Minibinder mutations against a Streptomyces DUF2690 domain-containing protein

The target is a DUF2690 domain-containing protein from Streptomyces.

Target sequence: MRMISTAVATLALAASSLIPATHTTAPHTSAKAPLPTCKGLTCNGLTPEEGGCADNADTLDSRTLGSARVELRYKAACRAAWVRVHGPVGTVGTVANTANPQNTYETRIDRGSDAHSRMVNDMDLKAAACMTVPGAGTVCTDWK

Starting binder sequence: MSEVKMLVRLLMKIMYQQYKLKNFDEYLDKNYADFFSKKEIKKFNKFFEKSEKFLEEAAQIVKERLKKLNA

Predicted structure:
């Protein structure tokens, strides 16, 4: 409707950076390279490594808070998404999808400077990620 | 579940409502723009403006609570 007018578009612009899931090449067919072992729903709750989804994943959206960074990660061959965070110890990342009921997983940086979560189904769904940095606040991606 | 986890999950449910509101606005625009008068479209625009504002206020309540936990 004309609700996508200039005033409403300001609100929608803040929330609506939609980027299609980008390509990935076919899995590399070497004897030692992992192939995807899950797709969509069957990826829920697996790590990217367990699903064979970790190599050559895409970043669909990202945000920063100071020097900390949150990435919404995605593997097209798996139709699955997860969160990666970079920041101080105690930083929490959260990924969620648009399923009903919603699938959600968290990760926390317990040592070093990064961590990533288990995956959510992103087949015919959208996903988003949030990061909470101790002493600094919370920032979230769009739904992609 | 820790309070941080619970609050971020609530925040992401609010974010999903914001997304659904946007989709509903786009759906009406795409499929019903010629159905409604200019006056009725203006009423819908006001509804969407108010609804987005209230959802953003709800998100800020949760974000402020998250900030207090880190203080």
């Amino acid at each position: 409707m004309r609700m996508i007018s200039t005033a409403v578009a300001t609100l929608a612009l803040a929330a609506s950076s939609l980027i299609p899931a980008t390509h990935t090449t076919a899995p590399h067919t070497s004897a030692k390279a992992p192939l995807p072992t899950c797709k969509g729903l069957t990826c829920n709750g697996l790590t990217p490594e367990e699903g064979g989804c970790a190599d050559n994943a895409d970043t669909l959206d990202s945000r920063t808070l100071g020097s900390a960074r949150v990435e919404l990660r995605y593997k097209a061959a798996c139709r699955a998404a997860w969160v990666r965070v970079h920041g101080p110890v105690g930083t929490v990342g959260t990924v969620a999808n648009t399923a009903n009921p919603q699938n959600t997983y968290e990760t926390r940086i317990d040592r070093g400077s990064d961590a990533h979560s288990r995956m959510v189904n992103d087949m015919d769904l959208k996903a988003a990620a949030c990061m909470t940095v101790p002493g600094a606040g919370t920032v979230c991606t769009d739904w992609k | 579940m820790s309070e941080v986890k619970m609050l971020v999950r609530l925040l992401m449910k609010i974010m999903y409502q914001q997304y659904k509101l946007k989709n509903f606005d786009e759906y009406l625009d795409k499929n019903y723009a010629d159905f409604f008068s200019k006056k009725e479209i203006k009423k819908f625009n006001k509804f969407f403006e108010k609804s987005e504002k209230f959802l953003e206020e709800a998100a800020q309540i949760v974000k402020e609570r998250l900030k207090k936990l880190n203080a």

All structures of the target with the binder are computed, and the binding outcomes are predictions drawn from them rather than measurements.

The first trial changes binder Met12 to Leu and Tyr32 to Lys, and the variant is predicted to bind more weakly than the parent sequence. Met12, in the first helix, lies against target strand residues Thr94, Ala96, Ala128 and Cys130, along with Ala129. Leucine reaches target Trp143 but leaves Ala128 and Ala129, so it may fit this largely nonpolar patch less well. In the binder's loop, Lys32 lacks the faint contact of Tyr32 with target Met1. Binder Met15, Tyr19 and Leu28 also lose contacts, and neither mutation can be blamed alone.

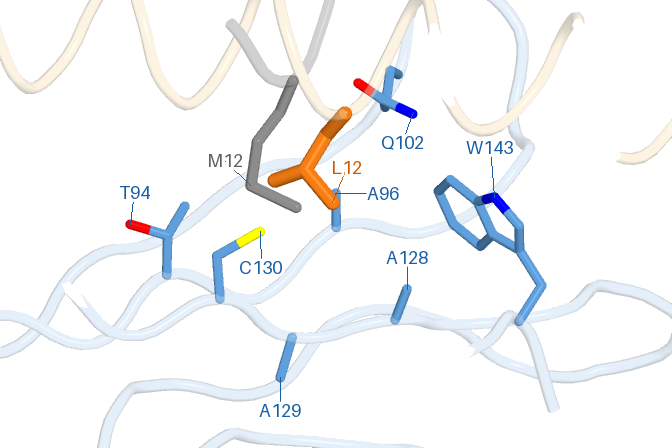
Met12 to Leu near target Thr94, Ala96, Cys130 and Trp143, with the old side chain in gray, the new one in orange and target residues in blue. Each close-up shows one of several predicted models, with close polar atoms joined by dashes; some don't hold up in repeat predictions, and the text doesn't count them.

With binder Met12 to His and Glu52 to Met, the second trial is predicted to bind far more weakly. The complex cannot be modeled with confidence, so the new contacts are unknown. Glu52, in the second helix, has no stable contact to lose. A rigid, polar histidine on the patch that Met12 covers is therefore the likelier cause, although an effect of Met52 on the binder itself remains possible.

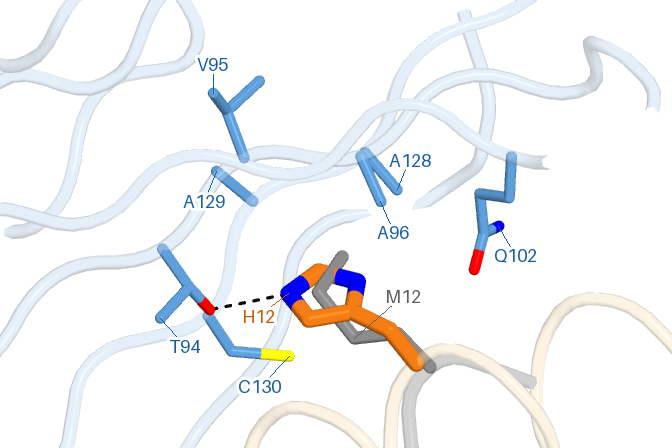
Met12 to His near target Thr94, Ala96, Ala128 and Cys130.

The third trial pairs binder Lys13 to Asp with Asp25 to Glu, both in the first helix, and predicted binding is weaker. The original residues only graze target Gln102 and Met1, respectively, and neither replacement holds a contact. The binder shifts, bringing its Leu11 against target Cys140, while its Arg9 loses target Thr104 and a salt bridge to Glu106, and its Met15 leaves Cys130. The effect appears to be indirect, perhaps arising from the charge reversal at position 13.

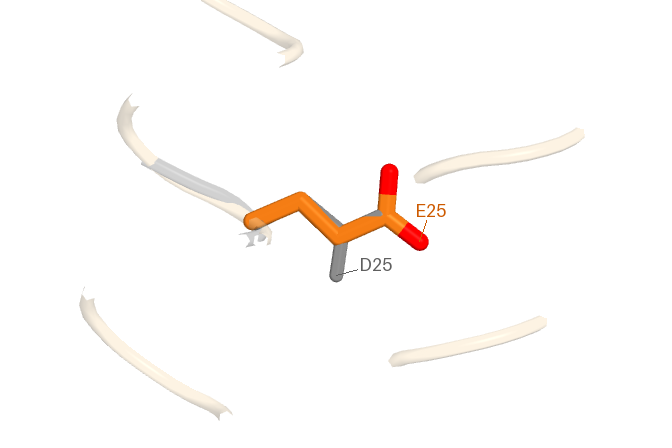
Asp25 to Glu, with the old binder overlaid on the new pose and no target residue close enough to be drawn.

Binder Phe44 to Leu, in the fourth trial, leaves predicted binding about the same. The phenylalanine extends from the second helix to Met1 at the target's N-terminus, a contact the smaller leucine does not keep. As the pose moves, binder Leu28 and Asp29 also leave Met1 and Tyr19 leaves target Thr98, while binder Val4 meets target Val92. The packing around Met1 seems dispensable or easily offset.

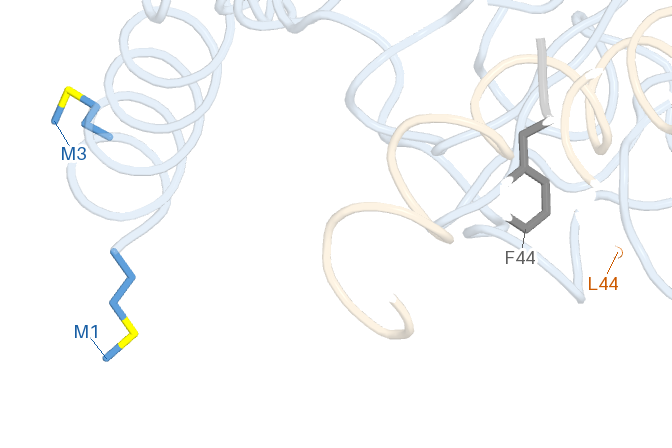
Phe44 to Leu near target Met1 and Met3.

The fifth trial changes binder Arg9 to Ser and Leu28 to Phe, giving a variant predicted to bind more weakly. Serine is short and uncharged, and it replaces neither the arginine's contact with target Thr104 nor its salt bridge to Glu106. Phe28 does not keep the leucine's contact with target Met1, and binder Asp29, Phe36 and Phe44 lose that residue too in a shifted pose, although binder Leu11 gains target Cys140. Since the fourth trial tolerates losses at Met1, removal of the arginine is the more plausible cause, but it is not tested alone.

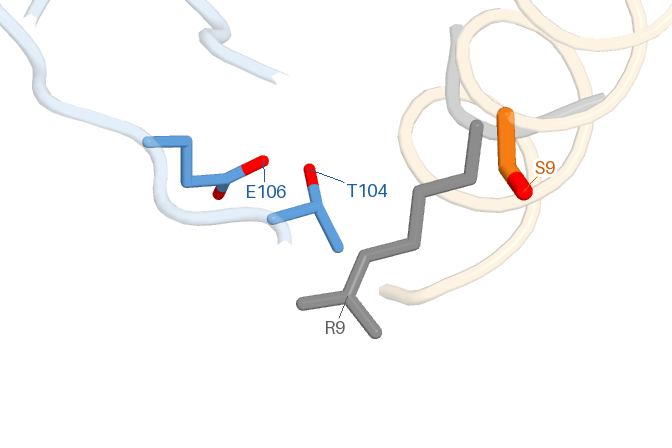
Arg9 to Ser near target Thr104 and Glu106.

In the sixth trial, binder Ala33 to Gly makes no appreciable difference to predicted binding. This loop alanine only brushes target Met1, and glycine has no lasting contact, so removing the methyl group takes little from the interface.

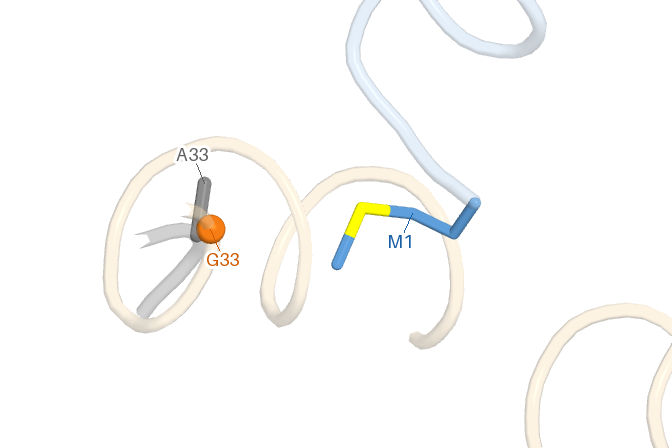
Ala33 to Gly near target Met1.

The seventh trial combines binder Ile41 to Val and Lys46 to Glu in the second helix, and is predicted to bind about as tightly as the parent sequence. The pose shifts, and Val41 rests against target Met3, which the isoleucine only skims. Position 46 stays clear of the target with either charge. The added nonpolar contact at the N-terminus brings no evident net benefit.

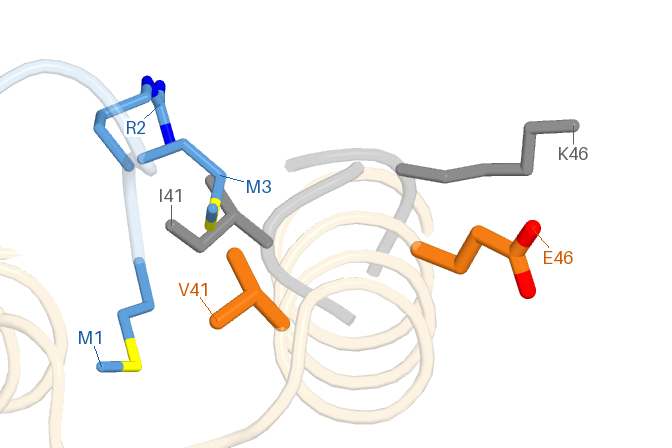
Ile41 to Val and Lys46 to Glu, with target Met1, Arg2 and Met3.

Predicted binding is essentially unchanged by binder Asn45 to Phe in the eighth trial. The asparagine, in the second helix, hydrogen-bonds to the backbone of target Arg2. The aromatic ring cannot make that bond and finds no stable partner. The binder also moves, separating its Leu28, Asp29 and Phe36 from target Met1, which again suggests that the N-terminus contributes little.

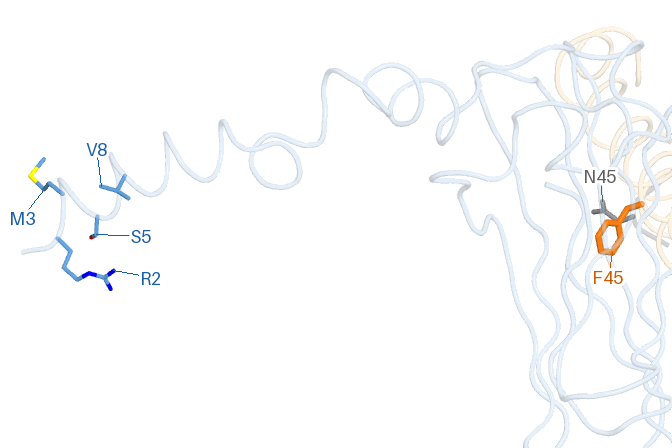
Asn45 to Phe near target Arg2, Met3, Ser5 and Val8.

The ninth trial lengthens binder Asn70 to Gln, with a similar predicted affinity. Near the end of the second helix, Asn70 hydrogen-bonds to the backbone of target Val133 and touches Pro134. Glutamine instead lies against target Thr132, and its backbone bonds to that of Gly135. One set of contacts apparently substitutes for the other.

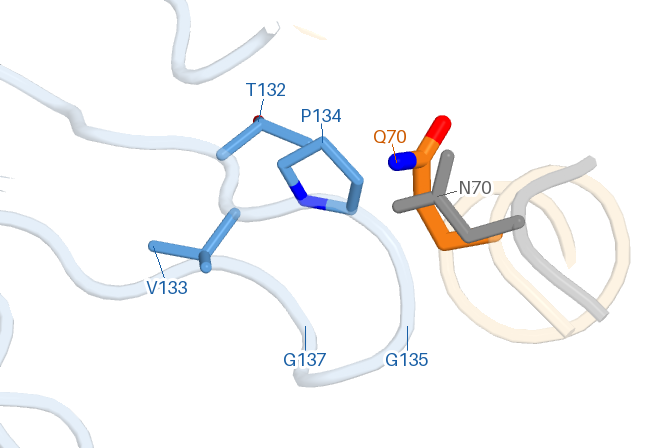
Asn70 to Gln near target Thr132, Val133, Pro134 and Gly135.

Binder Asn45 to Leu, the tenth trial, is predicted to bind neither more tightly nor more weakly. The hydrogen bond to the backbone of target Arg2 disappears, as do the contacts of binder Leu28 and Phe36 with target Met1. With both leucine and phenylalanine tolerated here, that bond appears unnecessary.

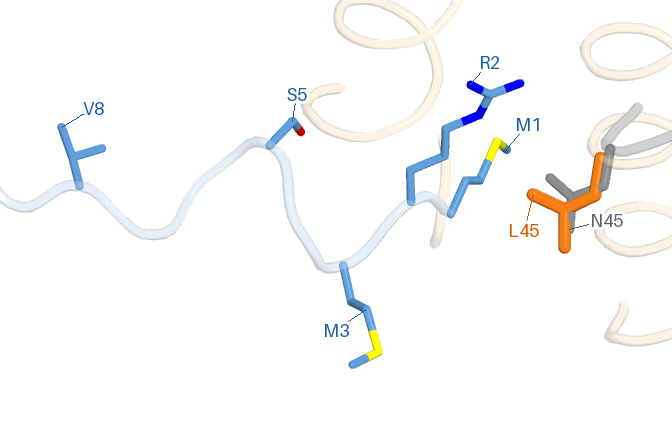
Asn45 to Leu near target Met1, Arg2 and Met3.

The eleventh trial changes binder Met12 to Ile and Asn70 to Ser, and the variant is predicted to bind more tightly. Ile12 retains target Thr94, Ala96 and Cys130, gives up Ala128 and Ala129, and adds Pro101 and Trp143. Leucine makes a similar exchange in the first trial but does not reach Pro101, so the position of the side chain's branch may matter. Ser70 keeps target Pro134 and trades the bond to Val133 for one between its own backbone and that of Gly135.

Elsewhere, binder Leu11 gains target Cys140, and binder Tyr16 gains Pro101 while losing its hydrogen bond to the Thr98 backbone. Binder Arg9 leaves target Thr104 and Glu106 to bond with the backbone of Gln102, so its salt bridge is evidently not essential. The improvement cannot be assigned to either mutation alone, and both pass into the new parent sequence.

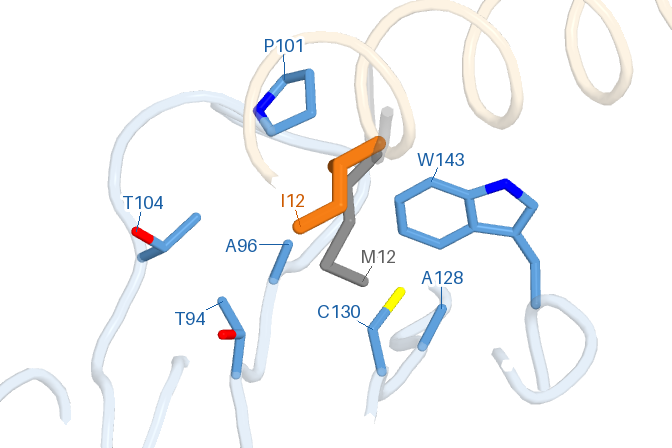
Met12 to Ile near target Thr94, Ala96, Pro101, Cys130 and Trp143.

In the twelfth trial, binder Asp29 to Ala leaves predicted binding much as it is. In the current parent sequence, this first-helix aspartate touches target Met1, Arg2 and Met3, forming a salt bridge with Arg2 and a hydrogen bond to the Met3 backbone. Alanine keeps none of these. Polar contacts with a presumably flexible chain end may offer little advantage over contact with water.

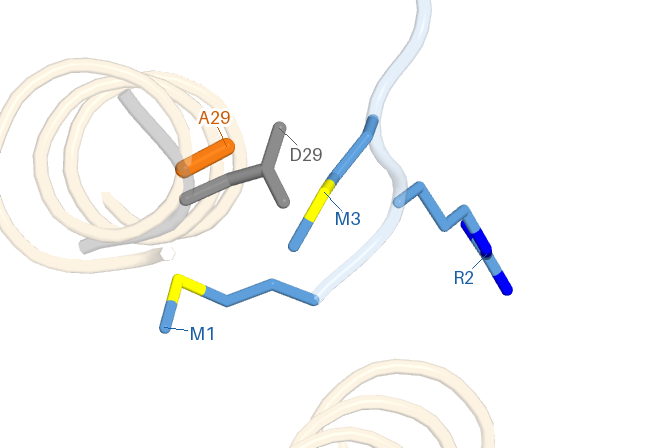
Asp29 to Ala near target Met1, Arg2 and Met3.

The thirteenth trial, binder Val4 to Gln, is predicted to bind more tightly. Near the start of the first helix, valine scarcely reaches target Thr132, whereas the longer glutamine settles against it. Its reach and polar tip plausibly suit a threonine at the edge of the interface, and glutamine also favors a helix more than valine does. Gln4 joins Ile12 and Ser70 in the parent sequence.

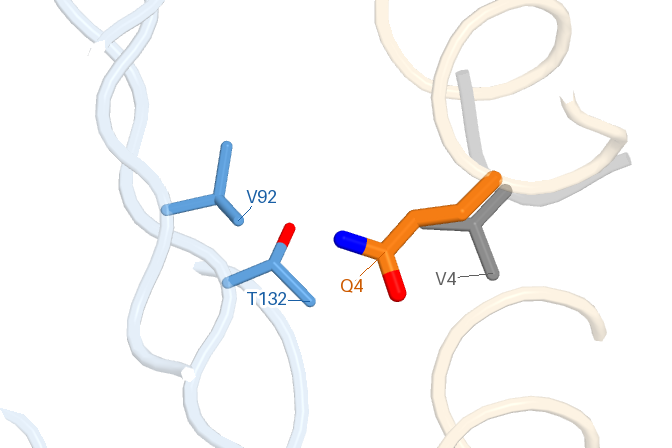
Val4 to Gln near target Val92 and Thr132.

Binder Ala33 to Gly returns in the fourteenth trial, now on the updated parent sequence, and predicted binding holds level. Both residues make only glancing contact with target Met1, consistent with a minor role for this loop position.

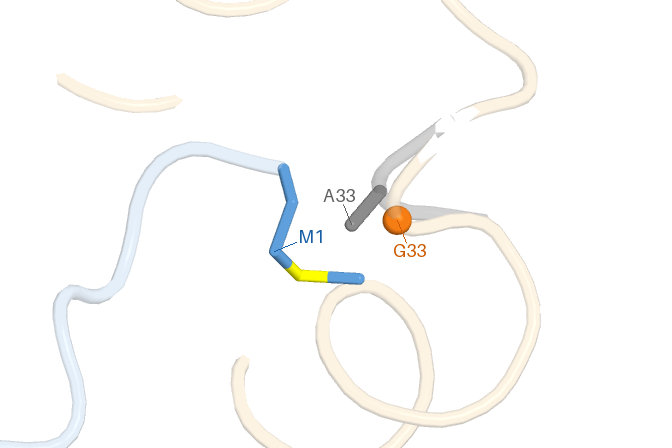
Ala33 to Gly near target Met1.

The fifteenth trial changes binder Lys13 to Thr, and the variant is predicted to bind far more weakly. No reliable binding arrangement emerges, and the lysine's marginal contact with target Gln102 does not explain so large a loss. Both threonine and the aspartate of the third trial remove a positive charge and are poorer helix formers than lysine. Either property could disturb the helix beside binder Ile12.

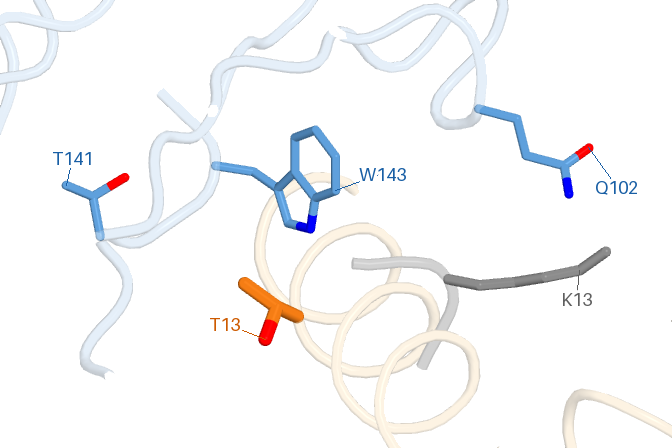
Lys13 to Thr, with the variant overlaid on the earlier design's pose, near target Gln102, Thr141 and Trp143.

In the sixteenth trial, binder Asp25 to Glu alone has little effect on predicted binding. The charge is preserved, and only a slight contact with target Met1 is lost. This points to Lys13 to Asp as the source of the decline in the third trial, although the parent sequences differ.

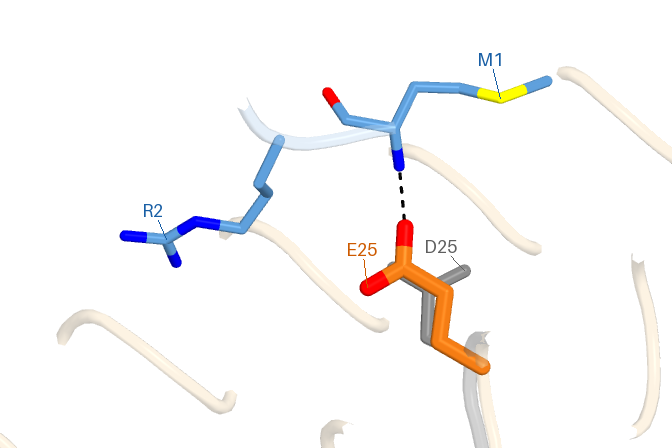
Asp25 to Glu near target Met1 and Arg2.

The best design carries Val4 to Gln, Met12 to Ile and Asn70 to Ser. It is predicted to bind more tightly than the starting binder, and its interface is modeled with confidence.

Final binder sequence: MSEQKMLVRLLIKIMYQQYKLKNFDEYLDKNYADFFSKKEIKKFNKFFEKSEKFLEEAAQIVKERLKKLSA

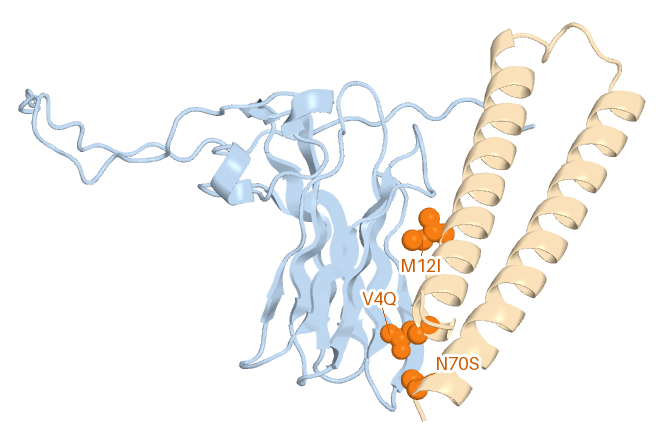
The whole final complex, with the target in pale blue, the binder in pale orange and the side chains that differ from the start as orange spheres.

The predictions favor a first helix that lays nonpolar side chains across the target's strands and Trp143. At its center, binder Ile12 covers target Thr94, Ala96, Pro101, Cys130 and Trp143. Leucine and histidine fare worse there, though every replacement at this position comes with a second mutation. Binder Val8, Leu11 and Met15 extend the packing over target Thr94, Cys130, Cys140 and Trp143, and binder Tyr16 and Tyr19 flank target Thr98 and Trp143. These five are never mutated, so their importance is inferred from contacts alone.

Around this core, the predictions favor long polar side chains on the binder: glutamine at position 4 against target Thr132, probably arginine at position 9 near target Gln102, and lysine at position 13 despite its scant contact. Threonine or aspartate at 13 is best avoided, as is the pairing of Ser9 with Phe28. The end of the second helix meets the target around Gly135 to Thr138 and accepts asparagine, glutamine or serine at position 70. Binder positions 25, 29, 33, 41, 44 and 45, which face the target's N-terminus, tolerate the replacements tried but offer no predicted gain in binding.